The binder covered a largely helical patch on a Chryseobacterium glyoxalase, where nonpolar side chains lay between loops bearing acidic residues. It was a 116-residue nanobody, numbered here sequentially along its chain. All structures and binding effects came from computer modelling, and none was measured.

Target sequence: MLNKTDLRENLSIPASDDTGPIEVFQNQILRPVLKLQNEIFLMLFQDYAGSKIPDFNSLTTDKKINFIEQSLRKDHALRNIFIGMTIGMFTADEMKTYIPDKNVFNKRIITMLTERLKSQMKLM

Starting nanobody: QVQLQESGGGLVQPGGSLRLSCAASGDTFRLRAMGWYRQSPGKQRELVATIWVHSPTAHVYSVKGRFTISRENAKNAWYLQMNSLKPEDTGVYYCHALLYGSRHSWGQGTQVTVSS

The first variant combined W52F and P56A in CDR2 with Y100G in CDR3. In the binder, Trp52 had rested on target Pro21 and Thr97, Pro56 on target Asp93, and Tyr100 on target Pro100. With these substitutions, predicted binding went up, and the variant became the parent sequence. Phe52 kept the old contacts and added target Phe25, the Ala56 backbone hydrogen-bonded to target Asp93, and Gly100 only grazed the surface. The smaller ring may have fitted better, though no substitution was tested alone.

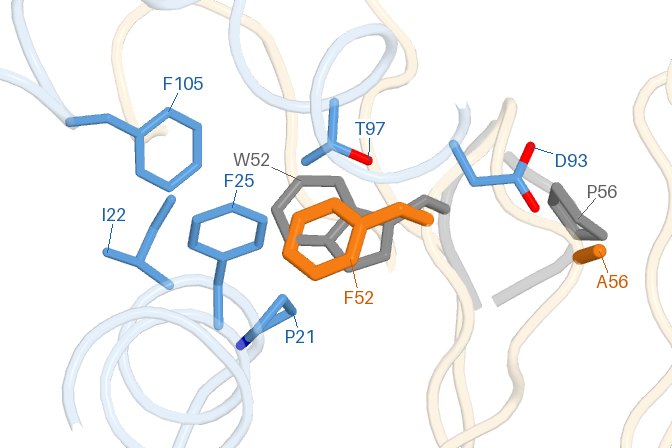
W52F and P56A near target Pro21, Phe25, Asp93 and Thr97, with old side chains gray, new ones orange and target residues blue. Dashes in these pictures mark polar contacts in a single prediction; the text counts only contacts that most of the models share.

F29D changed a CDR1 residue with no steady target contact, and L98W replaced a CDR3 leucine lying against target Pro21 and Ile22. Modelled engagement intensified, and both were carried forward. Trp98 also reached target Asp101 and Phe105, while Asp29 stayed clear of the target. The broader ring plausibly buried more surface, but its effect could not be separated from that of F29D.

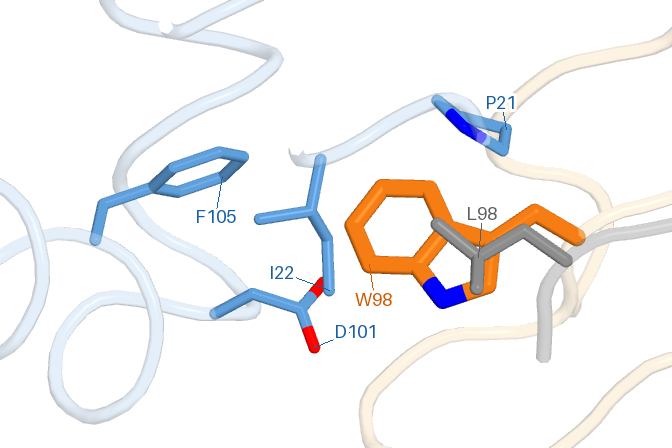
L98W beside target Pro21, Ile22, Asp101 and Phe105.

A33L and F52Y altered two binder residues that met target Pro21, with Phe52 also touching target Phe25 and Thr97. The pair was a large predicted loss for binding. The variant could not be placed reliably on the target. A longer side chain or an added hydroxyl may have crowded the site around the proline.

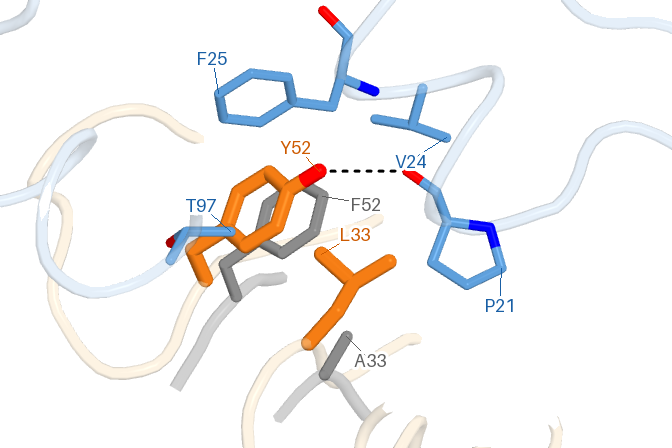
F52Y and A33L near target Pro21, Val24, Phe25 and Thr97.

T50S trimmed a CDR2 contact with target Val24, while G101L put a side chain on a glycine whose backbone bonded to target Asp101. Predicted affinity sank far below that of the parent sequence. Leu101 retained the bond, but Ser50 scarcely reached the valine and binder Tyr61 left it. Poorer coverage of the valine or a less flexible CDR3 could have been responsible.

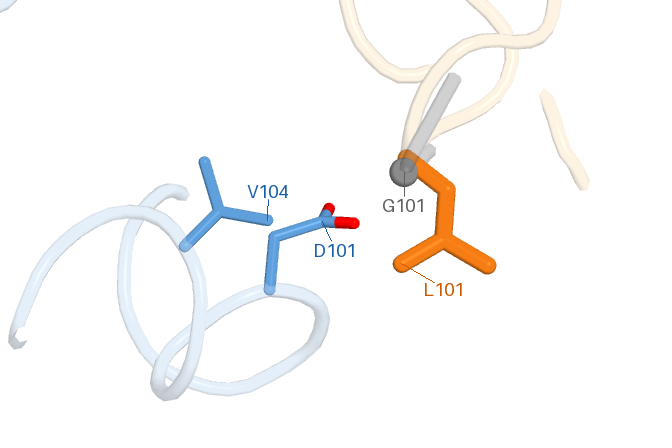
G101L beside target Asp101 and Val104.

H54A, W98F and G101D came next. Binder His54 had touched target Lys96, Trp98 had spanned target Pro21, Ile22, Asp101 and Phe105, and the Gly101 backbone had bonded to target Asp101. The computed result was a severe regression. Ala54 still met the lysine, but Phe98 reached only the proline and isoleucine. The binder's new aspartate made no lasting contact, perhaps because the target's Asp101 repelled it.

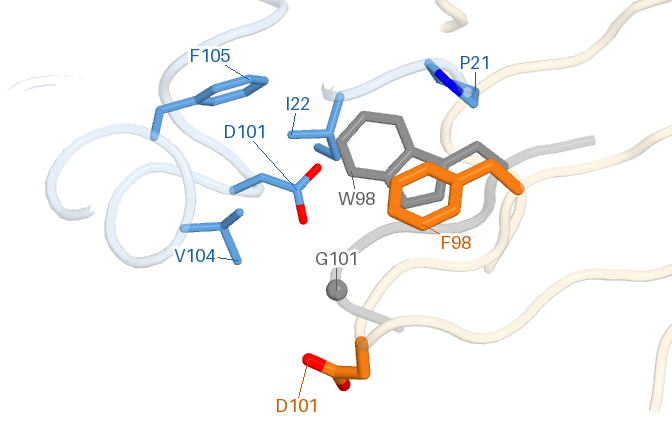
W98F and G101D near target Pro21, Ile22, Asp101 and Phe105.

F52N, S55Q and G101A replaced the ring on target Pro21, Phe25 and Thr97, a serine brushing target Asp93, and the glycine bonded to target Asp101. Predicted binding dropped steeply, and no dependable complex emerged. A small polar amide was probably a poor replacement for the ring on this mostly nonpolar surface, although the other substitutions may have contributed.

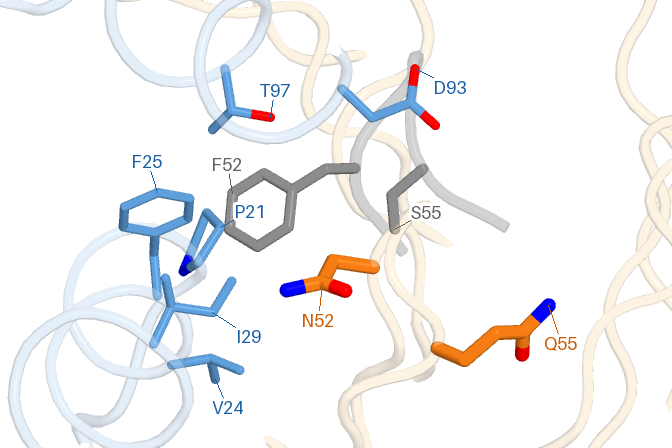
F52N and S55Q near target Pro21, Phe25, Asp93 and Thr97.

R32N removed a CDR1 arginine that lay against target Pro100 and formed a salt bridge with target Asp101. It came with R103G, at a position without steady contact. Modelled engagement remained about the same, so the parent sequence was kept. Asn32 hydrogen-bonded to target Asp101 and the backbone of target Thr97, which apparently made up for the lost charge pair.

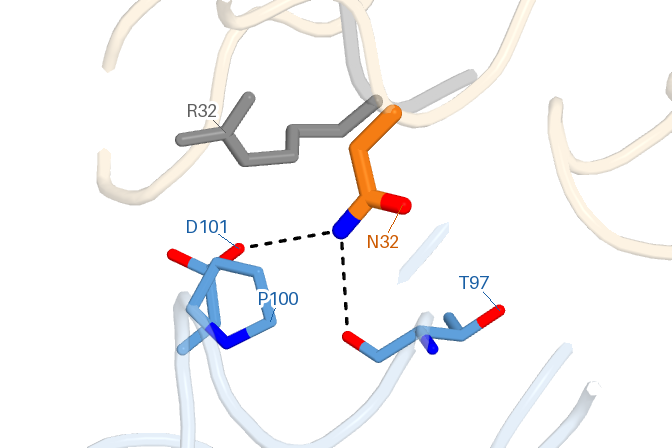
R32N beside target Thr97, Pro100 and Asp101.

R32Y changed the same arginine, alongside A33G and F52M, whose original residues both touched target Pro21. This was a heavy loss for predicted binding, and the variant's position on the target was uncertain. Giving up the salt bridge, a methyl group and a rigid ring together may have left too little to seat the binder.

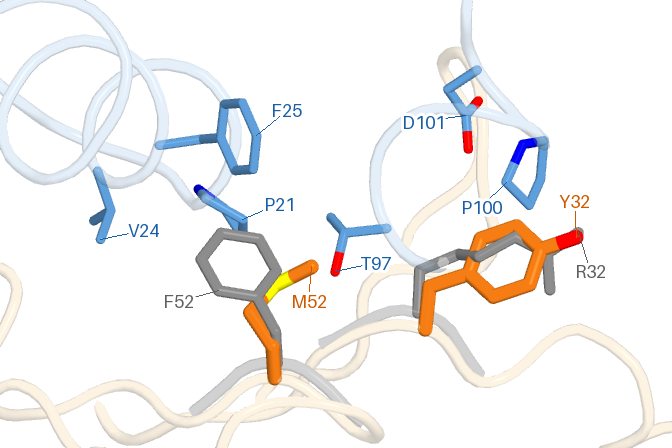
F52M and R32Y near target Pro21, Phe25, Pro100 and Asp101, with the variant laid onto the earlier design's pose.

R32Y was then combined with F52V and S55Y, again removing the salt bridge and the ring on target Pro21, and enlarging the serine near target Asp93. Computed affinity fell well below that of the parent sequence, with no trustworthy binding geometry. Valine may have been too short to span the ring's site, or either tyrosine too bulky.

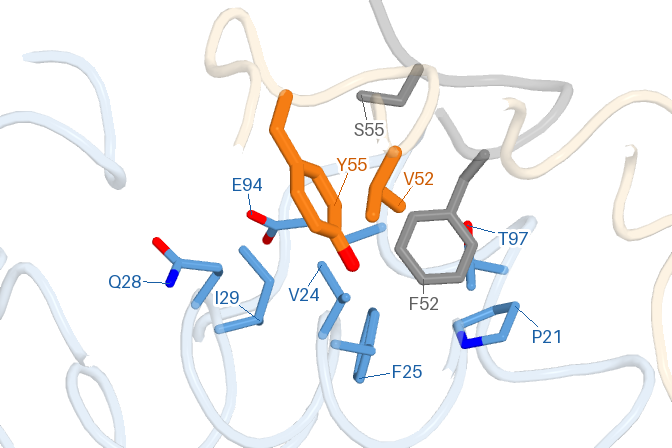
F52V and S55Y near target Pro21, Val24, Phe25 and Thr97.

R32N returned with H59N and W98L. Binder Arg32 had paired with target Asp101, His59 in CDR2 had leaned on target Val24 and Gln28, and Trp98 had stretched from target Pro21 to Phe105. The prediction was an improvement, and this variant became the parent sequence. Asn32 again bonded to target Thr97 and Asp101, Asn59 hydrogen-bonded to target Gln28, and Leu98 gave up only the phenylalanine. In the framework, Leu47 met target Thr19 and Gly20, and Tyr61 bonded to target Asp18. Since R32N had looked neutral in its earlier pairing, the gain may have come from the other substitutions or the combination.

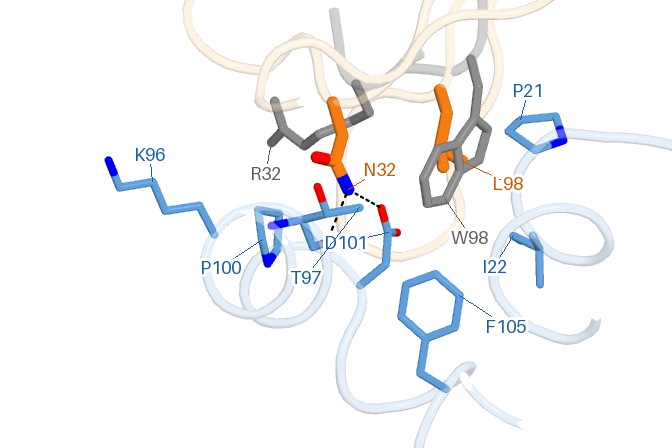
W98L and R32N near target Pro21, Ile22, Thr97, Asp101 and Phe105.

F52M, N59H and H96E replaced the ring now covering target Pro21, Val24, Phe25 and Thr97, the amide bonded to target Gln28, and a CDR3 histidine on target Pro21. Binding was predicted to go down sharply, and the model settled on no clear arrangement. Besides the loss of the ring, a charged glutamate against the nonpolar proline was a plausible cost.

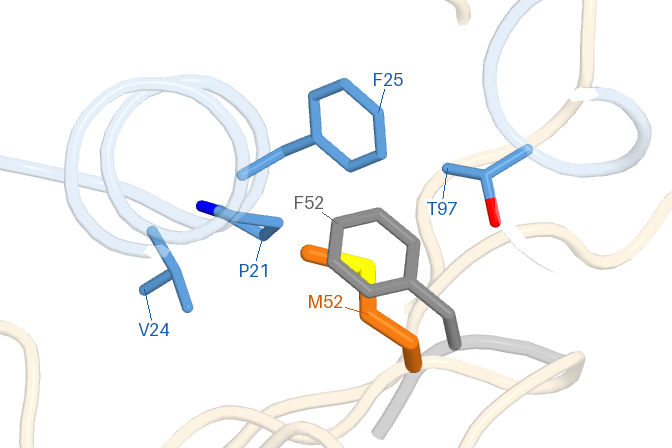
F52M near target Pro21, Val24, Phe25 and Thr97.

F52I changed that ring again, and H54N changed the histidine on target Lys96. Predicted engagement faded badly, leaving no credible docked structure. Isoleucine is hydrophobic but branched, so a flat shape may have mattered, though H54N could not be excluded as the cause.

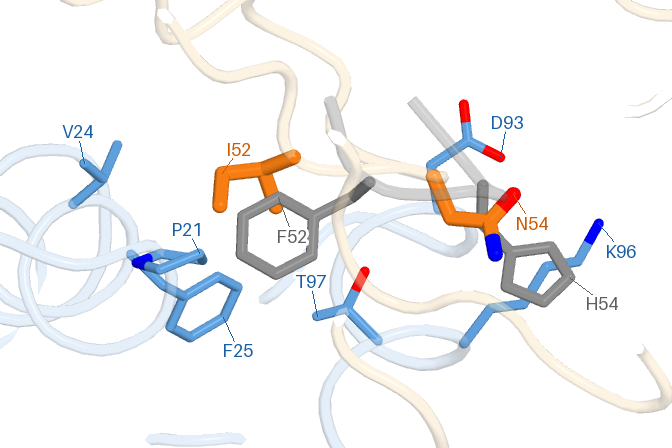
F52I and H54N near target Pro21, Phe25, Lys96 and Thr97.

F52W, N59H and G100Y restored starting residues in place of the ring on target Pro21, the amide bonded to target Gln28, and the glycine skimming target Pro100. This was a loss for modelled binding. Trp52 exchanged target Val24 for Ile22 and Phe105, His59 touched the valine without bonding to the glutamine, and Tyr100 regained the proline. Binder Asn32 and Leu98 both lost packing, suggesting that the larger rings disturbed the fit.

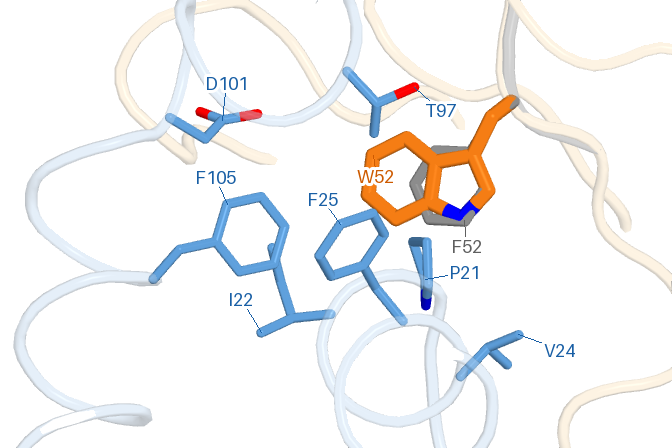
F52W near target Pro21, Ile22, Val24, Phe25 and Phe105.

N32Q lengthened the side chain bonded to target Thr97 and Asp101, and S102N changed a CDR3 serine whose backbone bonded to that aspartate. Expected affinity ended far below that of the parent sequence. Asn102 kept its bond and added target Val104, but Gln32 retained only a contact with target Pro100. The extra methylene probably moved the amide out of register.

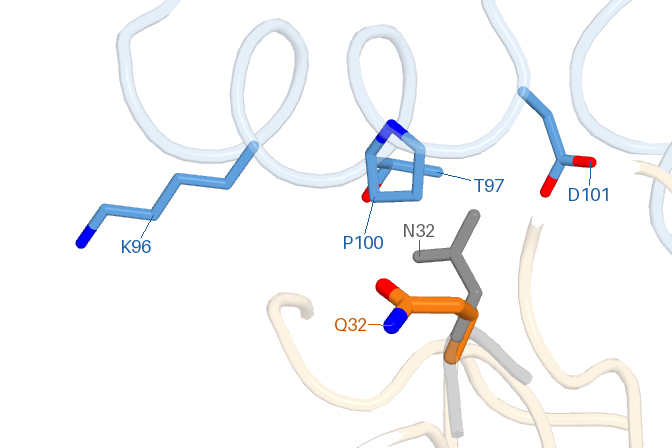
N32Q beside target Thr97, Pro100 and Asp101.

N32R replaced the same asparagine, L98M the leucine on target Pro21, Ile22 and Asp101, and G100K the glycine near target Pro100. The variant was a predicted regression. Arg32 touched the proline at target position 100 without recovering its salt bridge, Met98 lost the aspartate, and Lys100 hardly engaged. New CDR2 hydrogen bonds to target Asp93 apparently did not compensate.

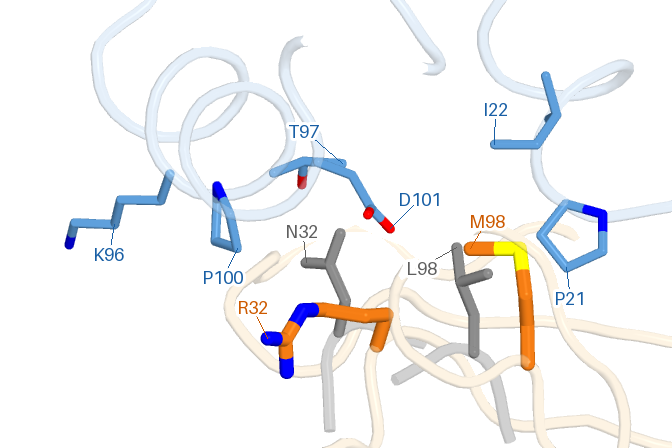
N32R and L98M near target Pro21, Ile22, Pro100 and Asp101.

F52L and L98R altered two residues sharing target Pro21, and S102N again changed the serine bonded to target Asp101. Together they lowered predicted binding greatly. Leu52 no longer reached target Thr97, while Arg98 formed a salt bridge with target Asp101 and Asn102 kept the backbone bond. The charge pair may not have repaid the loss of the ring or the cost of placing arginine beside nonpolar residues.

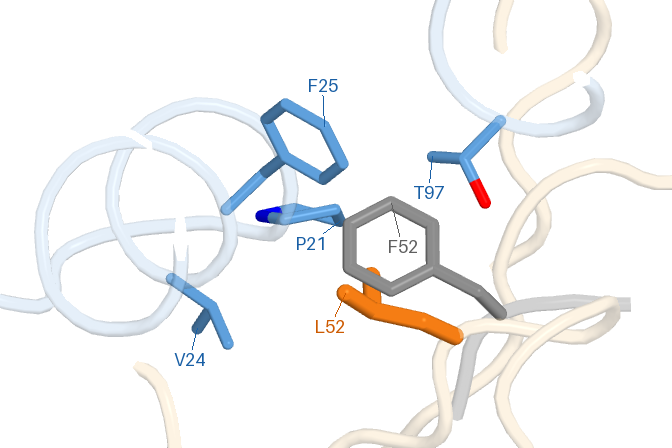
F52L near target Pro21, Val24, Phe25 and Thr97.

G100V and S102F enlarged the glycine grazing target Pro100 and the serine bonded to target Asp101. Computed engagement weakened drastically. Val100 met the proline, and Phe102 spread over target Ile22, Asp101, Val104 and Phe105, but binder Asn32 and Leu47 lost packing. The added bulk may have displaced the binder, as the new contacts alone did not explain the decline.

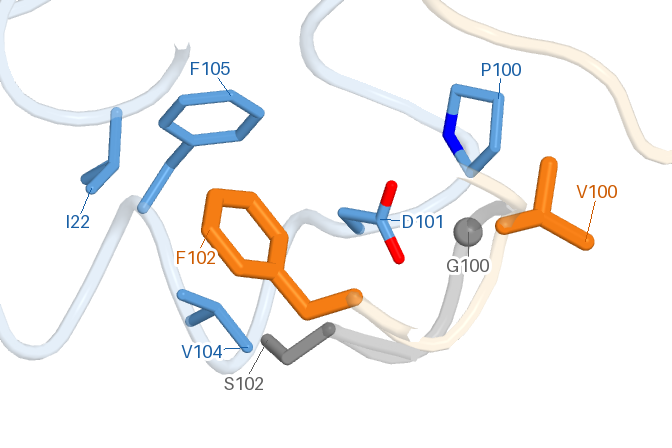
S102F and G100V near target Ile22, Pro100, Val104 and Phe105.

The best design overall was the parent sequence reached with R32N, H59N and W98L. It differed from the start by F29D, R32N, W52F, P56A, H59N and Y100G, and was predicted to bind far better, with a confidently modelled interface.

Final nanobody: QVQLQESGGGLVQPGGSLRLSCAASGDTDRLNAMGWYRQSPGKQRELVATIFVHSATANVYSVKGRFTISRENAKNAWYLQMNSLKPEDTGVYYCHALLGGSRHSWGQGTQVTVSS

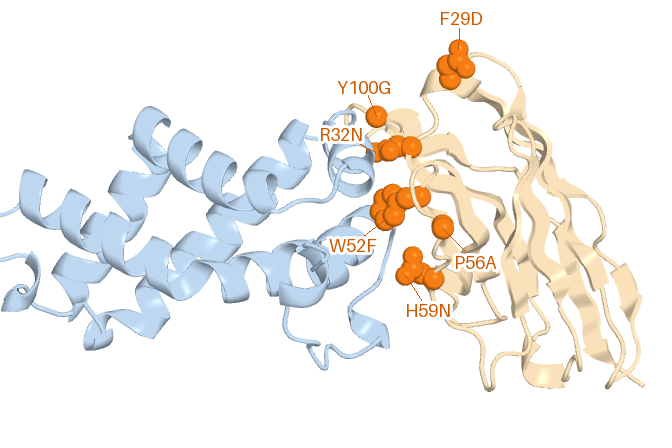
The final complex, with the target pale blue, the binder pale orange and side chains that differ from the start as orange spheres.

The predictions favored a close nonpolar fit around target Pro21, supplied by binder Ala33, Phe52, His96 and Leu98. Every variant that replaced Phe52 fared worse, though always with other substitutions present, while position 98 accommodated leucine or tryptophan. Around this core, the favored polar contacts were short amides: binder Asn32 for target Thr97 and Asp101, and binder Asn59 for target Gln28. Framework Tyr37, Leu47 and Tyr61 held the target loop from Asp18 to Gly20. In CDR3, small Gly100, Gly101 and Ser102 were preferred, the latter two bonding to target Asp101 through their backbones. The predictions argued against bulk in that stretch, acidic residues facing target Pro21 or Asp101, and trading the phenylalanine ring for an aliphatic or polar side chain.